Tuning an antibody against a DUF2087 domain-containing protein

The surface this antibody Fv covers on its target, a DUF2087 domain-containing protein from Oscillospiraceae, is part helix and part loop. The heavy chain lies over a largely nonpolar and aromatic patch, while the light chain meets a neighboring stretch of charged and polar side chains. Every complex described here is a computed model, and every binding outcome is a prediction drawn from such models, not a measurement.

Target sequence: MTAPELSAQEKERILRGAVSSLSPLRLKVLPSKTAKKLVVLEAVAELFYPGETYTQAEVNARLEEIYPDPVTLRRDLVDFHFLCRTSDGARYWRPEPMQK

Starting design: VH: DVQLQESGPSLVKPSQTLSLTCSVTGDSVSDGIYSWIRKFPGNRLEYMGYVDVFGRIYYNPSLKSRISITRDTSKNQYYLDLNSVTTEDTATYYCANDLLKYWGQGTLVTVSA VL: DIVLTQSPATLSVTPGNSVSLSCRASQSIVDDVHWYQQKSHESPRLLIKYASTLESGIPSRFRGRGRGTRFRLSINSVETEDFGMYFCQQSAELPYTFGGGTKLEIK

Here is the predicted structure of the unmutated complex.
């Protein structure tokens, strides 16, 4: 038996538990459980616009508005493929929508 | 915590397809990035490929079109198929997730006539 | 592919002494280096992520440092359970690659 996909209601519950504010988005905790973390990362990724590129400093600056540890958040966004980057860390971008 | 376990044959003949299963518990295979890695005799590790949270697949170019990685979310498993094996494919095969934080125990696959 | 070169290949040490292991990348990878321990007949165990961040549950005698192309793993006061293989791994670009390993053995 695999875990079922999260409903919109379950995602909202997880997000409300992790934030101190939804609008503007402010995180009080970055969940350690992967399923919960992905919900948070999906919401954070919406702060970046498809088709745009950012320097590492620009990414950190946006993430600092959300969470005191922007480096951990940036690394998680990249590690779980919500953001892409060059190998030298010079540029970041939001990947294109899922194919298929 | 996430647990991973490889299963499949320990002996495969040259030219056949090596097929392995990784069974995952403690998390969903759709909620992470799940990889295959192999360790050759002599302690050389090779990253083979992954399936990510979006279902996208990556294959190491060194394996070209011989490799296939798939997943079955209803069984919470993902799979490795390596076609047209030779003795050079003898290795211990591992499944692992995310930044390769959790690894399976590994399974030795010997390719021999 | 990014090549990671580990040195020395073998490091002999008496328990209680400290050691330092080297990993060099063929191009800058900033801090996208991770260190693993692998004992005989076990799977790799993540010790350090992102060059210097200690993984939860790993003893504080392990420390990582480095940036760019040169990285080191230090073990203060080596314990008998620390003997085994150590690998560095990069995640800056695909395919991810591993160093050739350093064998830490009792002197």
């Amino acid at each position: 038996m695999t875990a079922p996909e999260l409903s919109a209601q379950e995602k909202e519950r997880i997000l409300r538990g992790a934030v101190s504010s939804l609008s503007p988005l402010r995180l009080k905790v970055l969940p350690s459980k992967t399923a919960k973390k992905l919900v948070v990362l999906e919401a954070v990724a919406e702060l970046f616009y498809p088709g745009e590129t950012y320097t590492q400093a620009e990414v950190n600056a946006r993430l600092e508005e959300i969470y005191p540890d922007p480096v951990t958040l940036r690394r998680d966004l990249v590690d779980f493929h919500f953001l892409c980057r060059t190998s030298d860390g010079a540029r970041y971008w939001r990947p294109e929508p899922m194919q298929k | 915590d996430v647990q991973l376990q490889e299963s499949g044959p320990s002996l495969v003949k040259p030219s056949q397809t090596l097929s392995l299963t990784c069974s995952v518990t403690g998390d969903s295979v759709s909620d992470g990035i799940y990889s295959w890695i192999r360790k050759f005799p002599g302690n050389r590790l090779e990253y083979m490929g992954y399936v990510d949270v979006f279902g996208r697949i990556y294959y190491n170019p060194s394996l070209k079109s011989r490799i296939s990685i798939t997943r079955d979310t209803s069984k919470n498993q993902y799979y490795l198929d390596l076609n047209s094996v030779t003795t050079e494919d003898t290795a211990t095969y591992y499944c692992a997730n995310d930044l390769l934080k959790y690894w399976g125990q590994g399974t030795l696959v010997t390719v021999s006539a | 592919d990014i090549v990671l070169t580990q040195s020395p290949a073998t490091l002999s040490v008496t328990p209680g002494n400290s050691v330092s292991l080297s990993c060099r990348a063929s191009q800058s990878i900033v801090d996208d280096v991770h260190w693993y321990q692998q004992k005989s007949h076990e799977s790799p165990r993540l010790l350090i992520k992102y060059a210097s961040t200690l993984e939860s549950g790993i003893p504080s005698r392990f420390r990582g440092r480095g940036r760019g192309t040169r990285f080191r793993l230090s073990i203060n006061s080596v314990e008998t359970e620390d003997f085994g293989m150590y690998f560095c791994q990069q995640s800056a670009e695909l395919p991810y690659t591993f160093g050739g390993g350093t064998k830490l053995e009792i002197k």

Numbering runs sequentially along each chain, not by an antibody scheme. Residues labelled heavy-chain or light-chain belong to the binder. Each round mutates the running best, initially the starting design, and is compared with it.

Round 1. True or false: with heavy-chain D27→S/heavy-chain G32→Y/light-chain D31→T, the binder no longer binds the target as well as the running best.

Result: True, it is predicted to bind less well. Beforehand, the two heavy-chain residues only graze the target helix carrying T34, A35 and L38, while light-chain D31 forms a salt bridge with target R75. Losing that charge pair could be the cost, but the variant has no reliable pose and the three mutations cannot be separated.

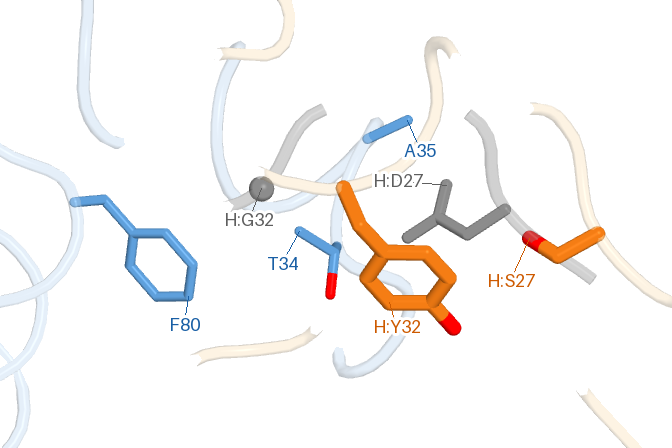
Heavy-chain G32→Y/D27→S near target T34, A35 and F80, with old side chains in gray, new ones in orange and target residues in blue. Each close-up shows one of several predicted models, with close polar atoms joined by dashes; only those that persist from model to model count as bonds in the text.

Round 2. Does heavy-chain V53→Y/R56→I help or hurt?

Result: It hurts predicted binding badly. In the running best, heavy-chain V53 rests against target L38, and heavy-chain R56 lies along target M98. Tyrosine may be too bulky for the valine's place, or isoleucine may lack the arginine's reach; the variant's placement is too uncertain to tell.

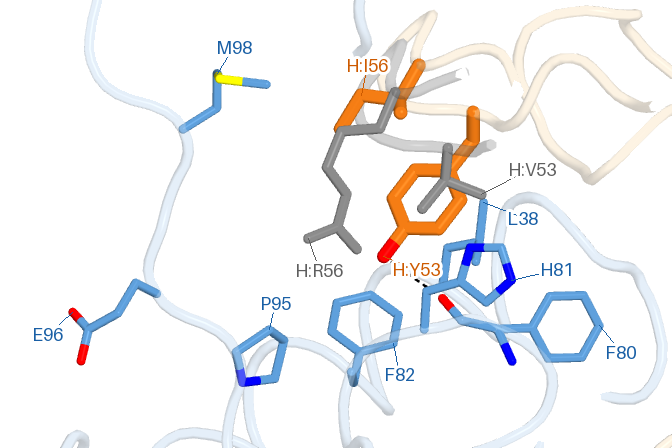
Heavy-chain V53→Y/R56→I among target residues including L38, H81, F82 and M98.

Round 3. Would you expect heavy-chain F54→K/D98→Y to loosen this binder's hold on the target?

Result: Yes, the predicted hold loosens sharply. Heavy-chain F54 ordinarily nestles against target H81, F82 and M98, and heavy-chain D98 against target F80. No dependable pose emerges after the change. A charged lysine plausibly suits the ring-rich patch poorly, though crowding by the new tyrosine could also contribute.

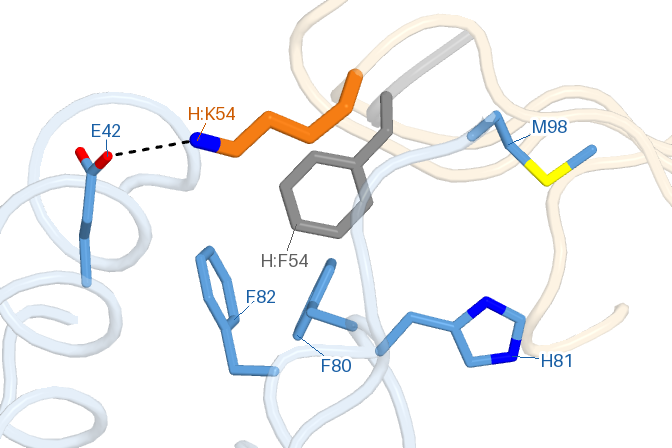
Heavy-chain F54→K with target E42, F80, H81, F82 and M98.

Round 4. True or false: with light-chain Y50→L, the binder falls short of the running best.

Result: True, it is predicted to bind far less well. The tyrosine lies against target R75 and hydrogen-bonds to target D79, and with leucine the binder cannot be placed with confidence. This lone mutation shows that the position matters, probably because leucine offers neither a flat ring for the arginine nor a hydroxyl for the aspartate.

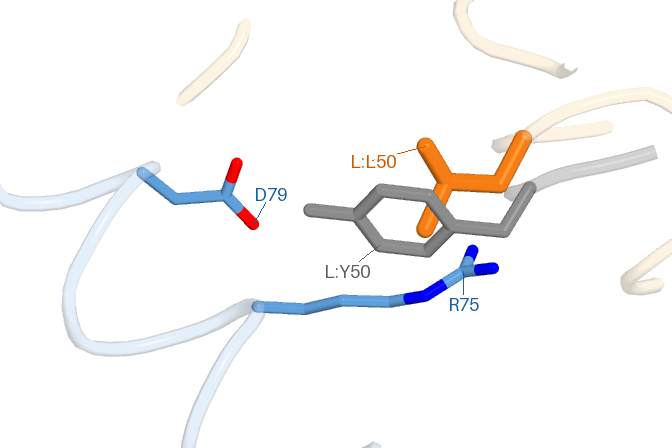
Light-chain Y50→L beside target R75 and D79.

Round 5. Does light-chain D32→T help or hurt?

Result: It helps predicted binding, and the variant becomes the running best. The aspartate forms a salt bridge with target R85, whereas threonine only brushes that arginine. Light-chain E93 also loses its contact with target S87. These losses do not explain the gain, but they show that a modelled salt bridge is not always worth keeping.

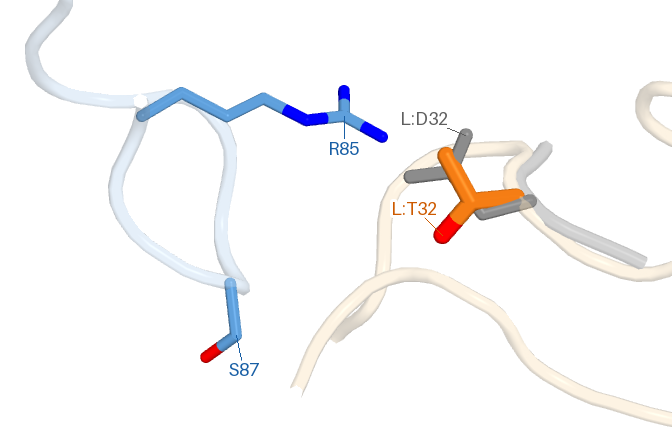
Light-chain D32→T beside target R85 and S87.

Round 6. Would you expect heavy-chain I33→L/light-chain Y50→N to loosen the hold?

Result: Yes, the computed hold loosens. Heavy-chain I33 touches target F80 and H81, but leucine keeps only F80. Light-chain N50 still meets target R75, yet lacks the tyrosine's contact and hydrogen bond with target D79. The binder shifts, and heavy-chain D52 and F54 both let go of target H81. New contacts with target K11, L38 and M98 apparently do not compensate.

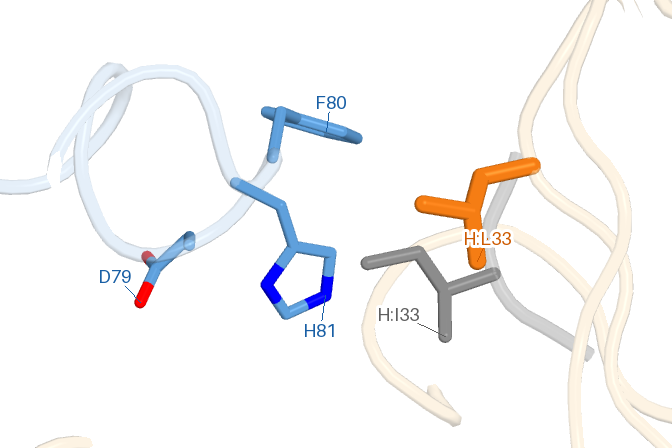
Heavy-chain I33→L with target D79, F80 and H81.

Round 7. True or false: with heavy-chain D52→T/heavy-chain L99→M/light-chain Y50→F, the binder no longer matches the running best.

Result: True, predicted binding is much weaker. Before the change, heavy-chain D52 hydrogen-bonds to target H81, light-chain Y50 hydrogen-bonds to target D79, and heavy-chain L99 leans on that same aspartate. The variant yields no trustworthy pose. Phenylalanine lacks the hydroxyl and threonine the carboxylate, so lost hydrogen bonds are a plausible cause, though no single mutation can be blamed.

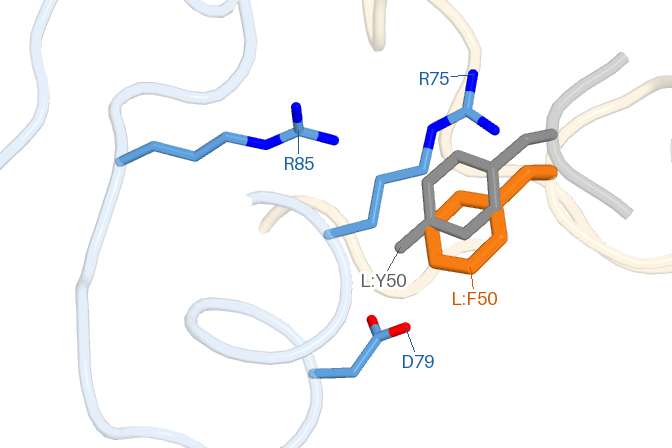
Light-chain Y50→F with target R75, D79 and R85.

Round 8. Does heavy-chain S30→I/light-chain S28→T/light-chain I29→M help or hurt?

Result: It helps predicted binding, and all three mutations join the running best. Heavy-chain S30 has no lasting contact, whereas the larger isoleucine reaches target E5. The two light-chain positions only skim the target loop at S87 and D88, before and after. Nearby, however, light-chain V30 gains contact with target R85 and a backbone-to-backbone hydrogen bond with target S87, and the backbone of light-chain S91 hydrogen-bonds to target R85. The gain may come from the isoleucine, a better-seated light chain, or both.

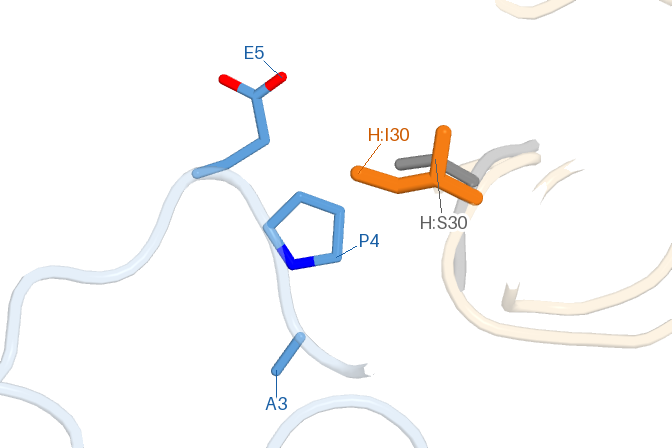
Heavy-chain S30→I near target A3, P4 and E5.

Round 9. Would you expect heavy-chain D27→N/D31→N to loosen the binder's grip?

Result: No, the predicted grip is about the same, and the running best stays as it is. Heavy-chain position 27 trades a hydrogen bond to target T34 for a faint touch, while heavy-chain N31 sits against target A35 and L38 as the aspartate does. Neither negative charge seems essential.

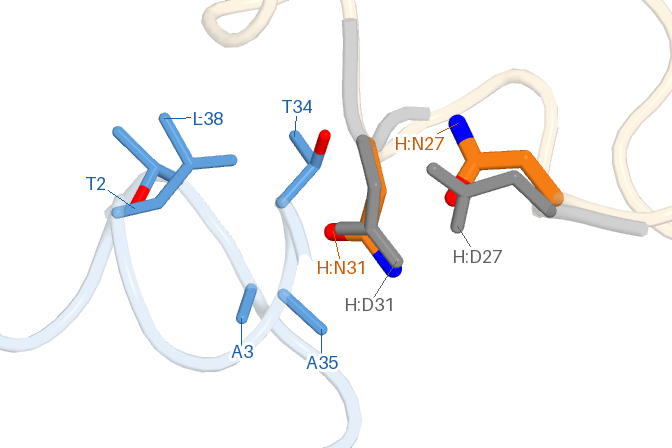
Heavy-chain D31→N/D27→N with target T2, A3, T34, A35 and L38.

Round 10. True or false: with heavy-chain D31→Y/L99→Q, the binder no longer binds as well as the running best.

Result: False; it is now predicted to bind better, and both mutations are carried forward. Heavy-chain Y31 keeps the aspartate's contacts with target A35 and L38, adds target T34, and hydrogen-bonds to the backbone of target P4 and L6. Tyrosine appears well suited here, with a ring to cover the helix and a polar tip to reach the target's N-terminal segment. Heavy-chain Q99 also settles against target D79, which the leucine by now hardly reaches, so the credit may be shared.

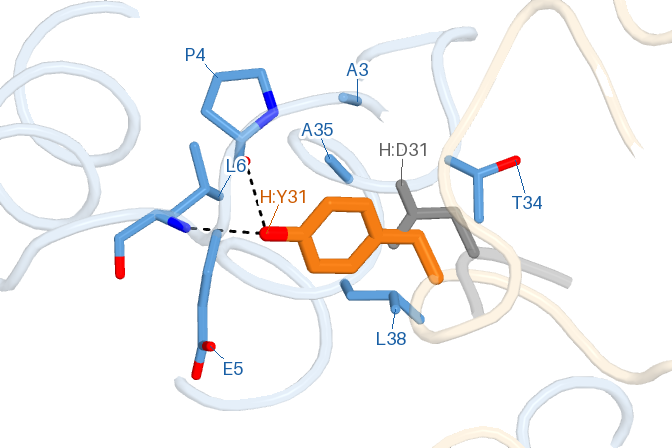
Heavy-chain D31→Y among target residues including P4, L6, T34, A35 and L38.

Round 11. Does heavy-chain Y31→D/light-chain V30→I help or hurt?

Result: It hurts predicted binding. The restored aspartate touches only target L38, giving up the tyrosine's backbone hydrogen bonds and its contacts with target T34 and A35. Light-chain I30 retains the valine's interactions and adds packing against target S87 and G89. Losing the tyrosine therefore looks the likelier cause, although the pairing leaves that unproven.

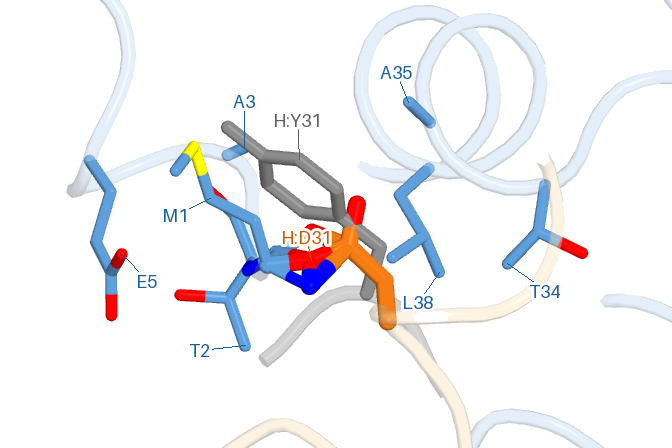
Heavy-chain Y31→D among target residues including E5, T34, A35 and L38.

Round 12. Would you expect light-chain T32→V to loosen this binder's hold?

Result: Yes, the predicted hold loosens greatly. Both side chains make only glancing contact with target R85. Elsewhere, heavy-chain R56 gains a hydrogen bond to the backbone of target H81, and heavy-chain T73 meets target M1, so the contacts do not account for the drop. Since threonine outperforms both charged aspartate and similarly shaped valine, an uncharged polar group may be what suits this position.

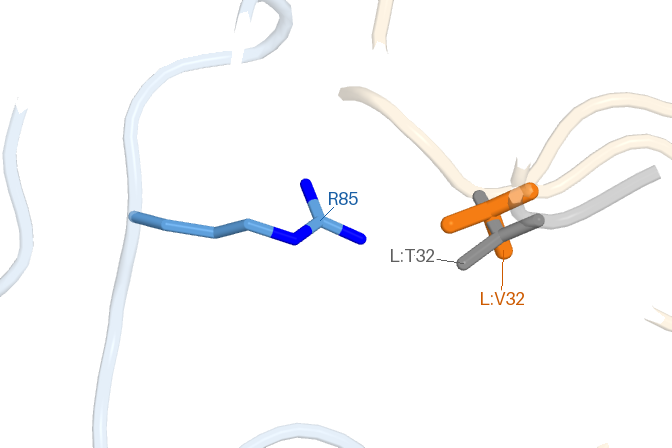
Light-chain T32→V beside target R85.

Round 13. True or false: with heavy-chain S28→V/heavy-chain R56→L/light-chain T28→R, the binder falls behind the running best.

Result: True, it is expected to bind far less well. Heavy-chain S28 and light-chain T28 start at the fringe, the former near target T2 and A3, the latter near target D88, while heavy-chain R56 rests on target M98. The variant's pose is unresolved. As in round 2, a nonpolar replacement for this arginine accompanies a large loss, but neither round isolates it.

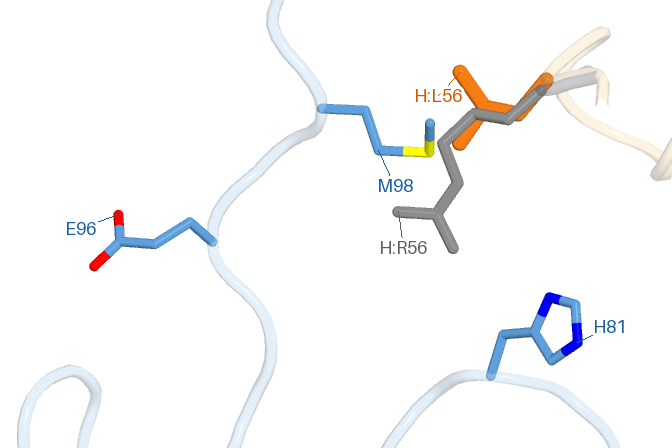
Heavy-chain R56→L, laid onto the earlier design's pose, with target H81, E96 and M98.

Round 14. Does heavy-chain L100→I help or hurt?

Result: Neither; predicted binding is essentially unchanged, and the leucine stays. Neither side chain makes sustained contact with the target, which probably explains why this conservative swap is tolerated.

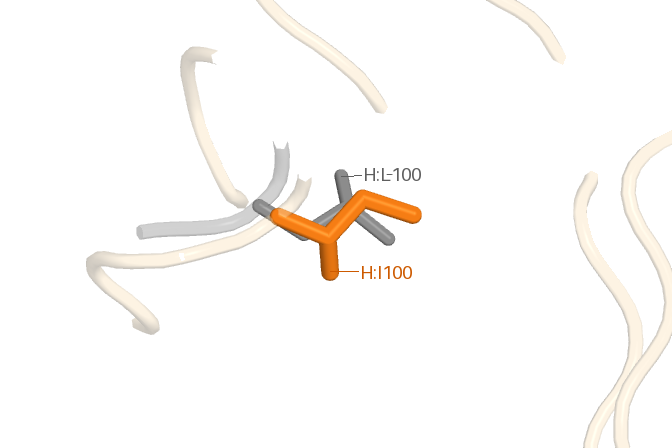
Heavy-chain L100→I, with no target residue close enough to be drawn.

Round 15. Would you expect light-chain V30→G to loosen the hold on the target?

Result: Yes, the modelled hold loosens. Valine fits against target R85 and D88 and shares a backbone hydrogen bond with target S87. Glycine keeps none of this, suggesting that the side chain helps position the backbone. Heavy-chain Y31 also loses its hydrogen bond to target P4. Light-chain Y50 gains packing against target D79 and light-chain T53 a hydrogen bond to target R75, apparently too little to offset the losses.

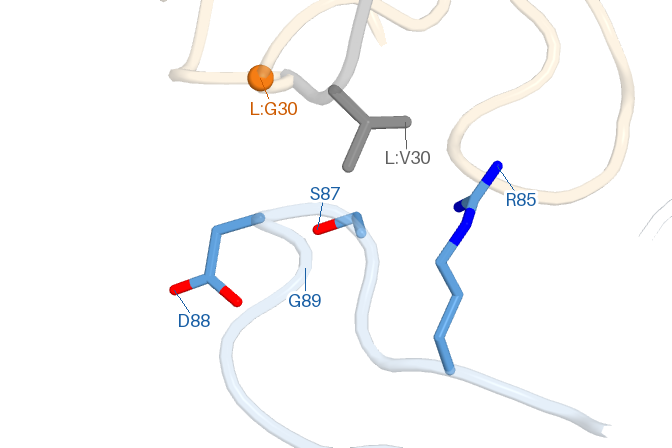
Light-chain V30→G with target R85, S87, D88 and G89.

Round 16. True or false: with heavy-chain G32→R, the binder no longer binds as well as the running best.

Result: True, its predicted binding is weaker. Glycine scarcely meets target T34, whereas arginine presses against it and forms a hydrogen bond. Next door, though, heavy-chain Y31 loses its hydrogen bond to the backbone of target P4. The long side chain may win its own contact by disturbing its neighbor.

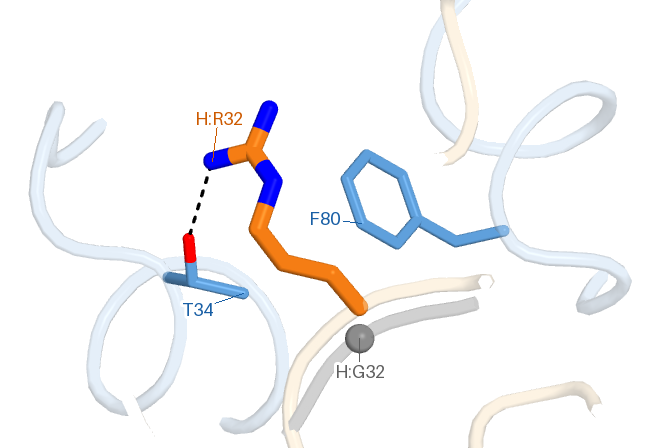
Heavy-chain G32→R with target T34 and F80.

The best design overall comes from round 10 and is predicted to bind far better than the start, with a confidently modelled interface. It carries heavy-chain S30→I/D31→Y/L99→Q and light-chain S28→T/I29→M/D32→T.

Final design: VH: DVQLQESGPSLVKPSQTLSLTCSVTGDSVIYGIYSWIRKFPGNRLEYMGYVDVFGRIYYNPSLKSRISITRDTSKNQYYLDLNSVTTEDTATYYCANDQLKYWGQGTLVTVSA VL: DIVLTQSPATLSVTPGNSVSLSCRASQTMVDTVHWYQQKSHESPRLLIKYASTLESGIPSRFRGRGRGTRFRLSINSVETEDFGMYFCQQSAELPYTFGGGTKLEIK

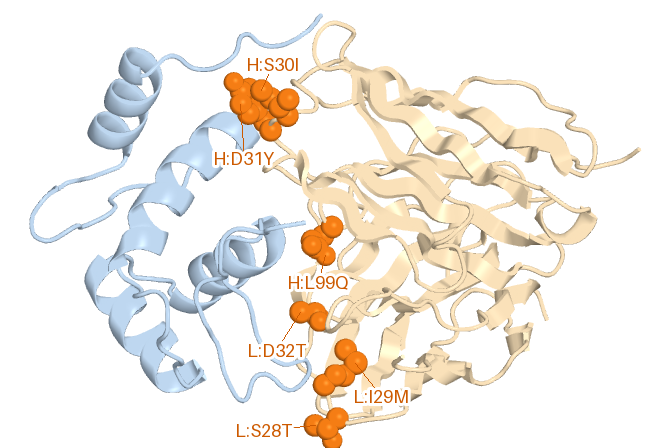
The whole final complex, with the target pale blue, the binder pale orange and the side chains that differ from the start as orange spheres.

On the heavy-chain side, the predictions favor nonpolar and aromatic coverage of target L38, F80, H81 and F82, supplied by heavy-chain I33, V53 and F54. Around these, heavy-chain D52 hydrogen-bonds to target H81, and heavy-chain R56, D98 and Q99 meet target M98, F80 and D79 respectively. The favored design also links the target's helix to its N-terminal backbone through heavy-chain Y31, with nonpolar I30 alongside. The evidence for these positions comes from contacts and grouped mutations, so their individual worth is less certain.

On the light-chain side, single mutations give clearer guidance. The predictions favor tyrosine at position 50, offering a ring to target R75 and a hydroxyl to target D79; a branched nonpolar side chain at position 30 against the target's R85 to D88 loop; and small, neutral, polar threonine at position 32. The best design also keeps light-chain D31 paired with target R75. The predictions argue against leucine at light-chain 50, glycine at light-chain 30, valine at light-chain 32 and arginine at heavy-chain 32, and against judging any mutation solely by the contacts it adds.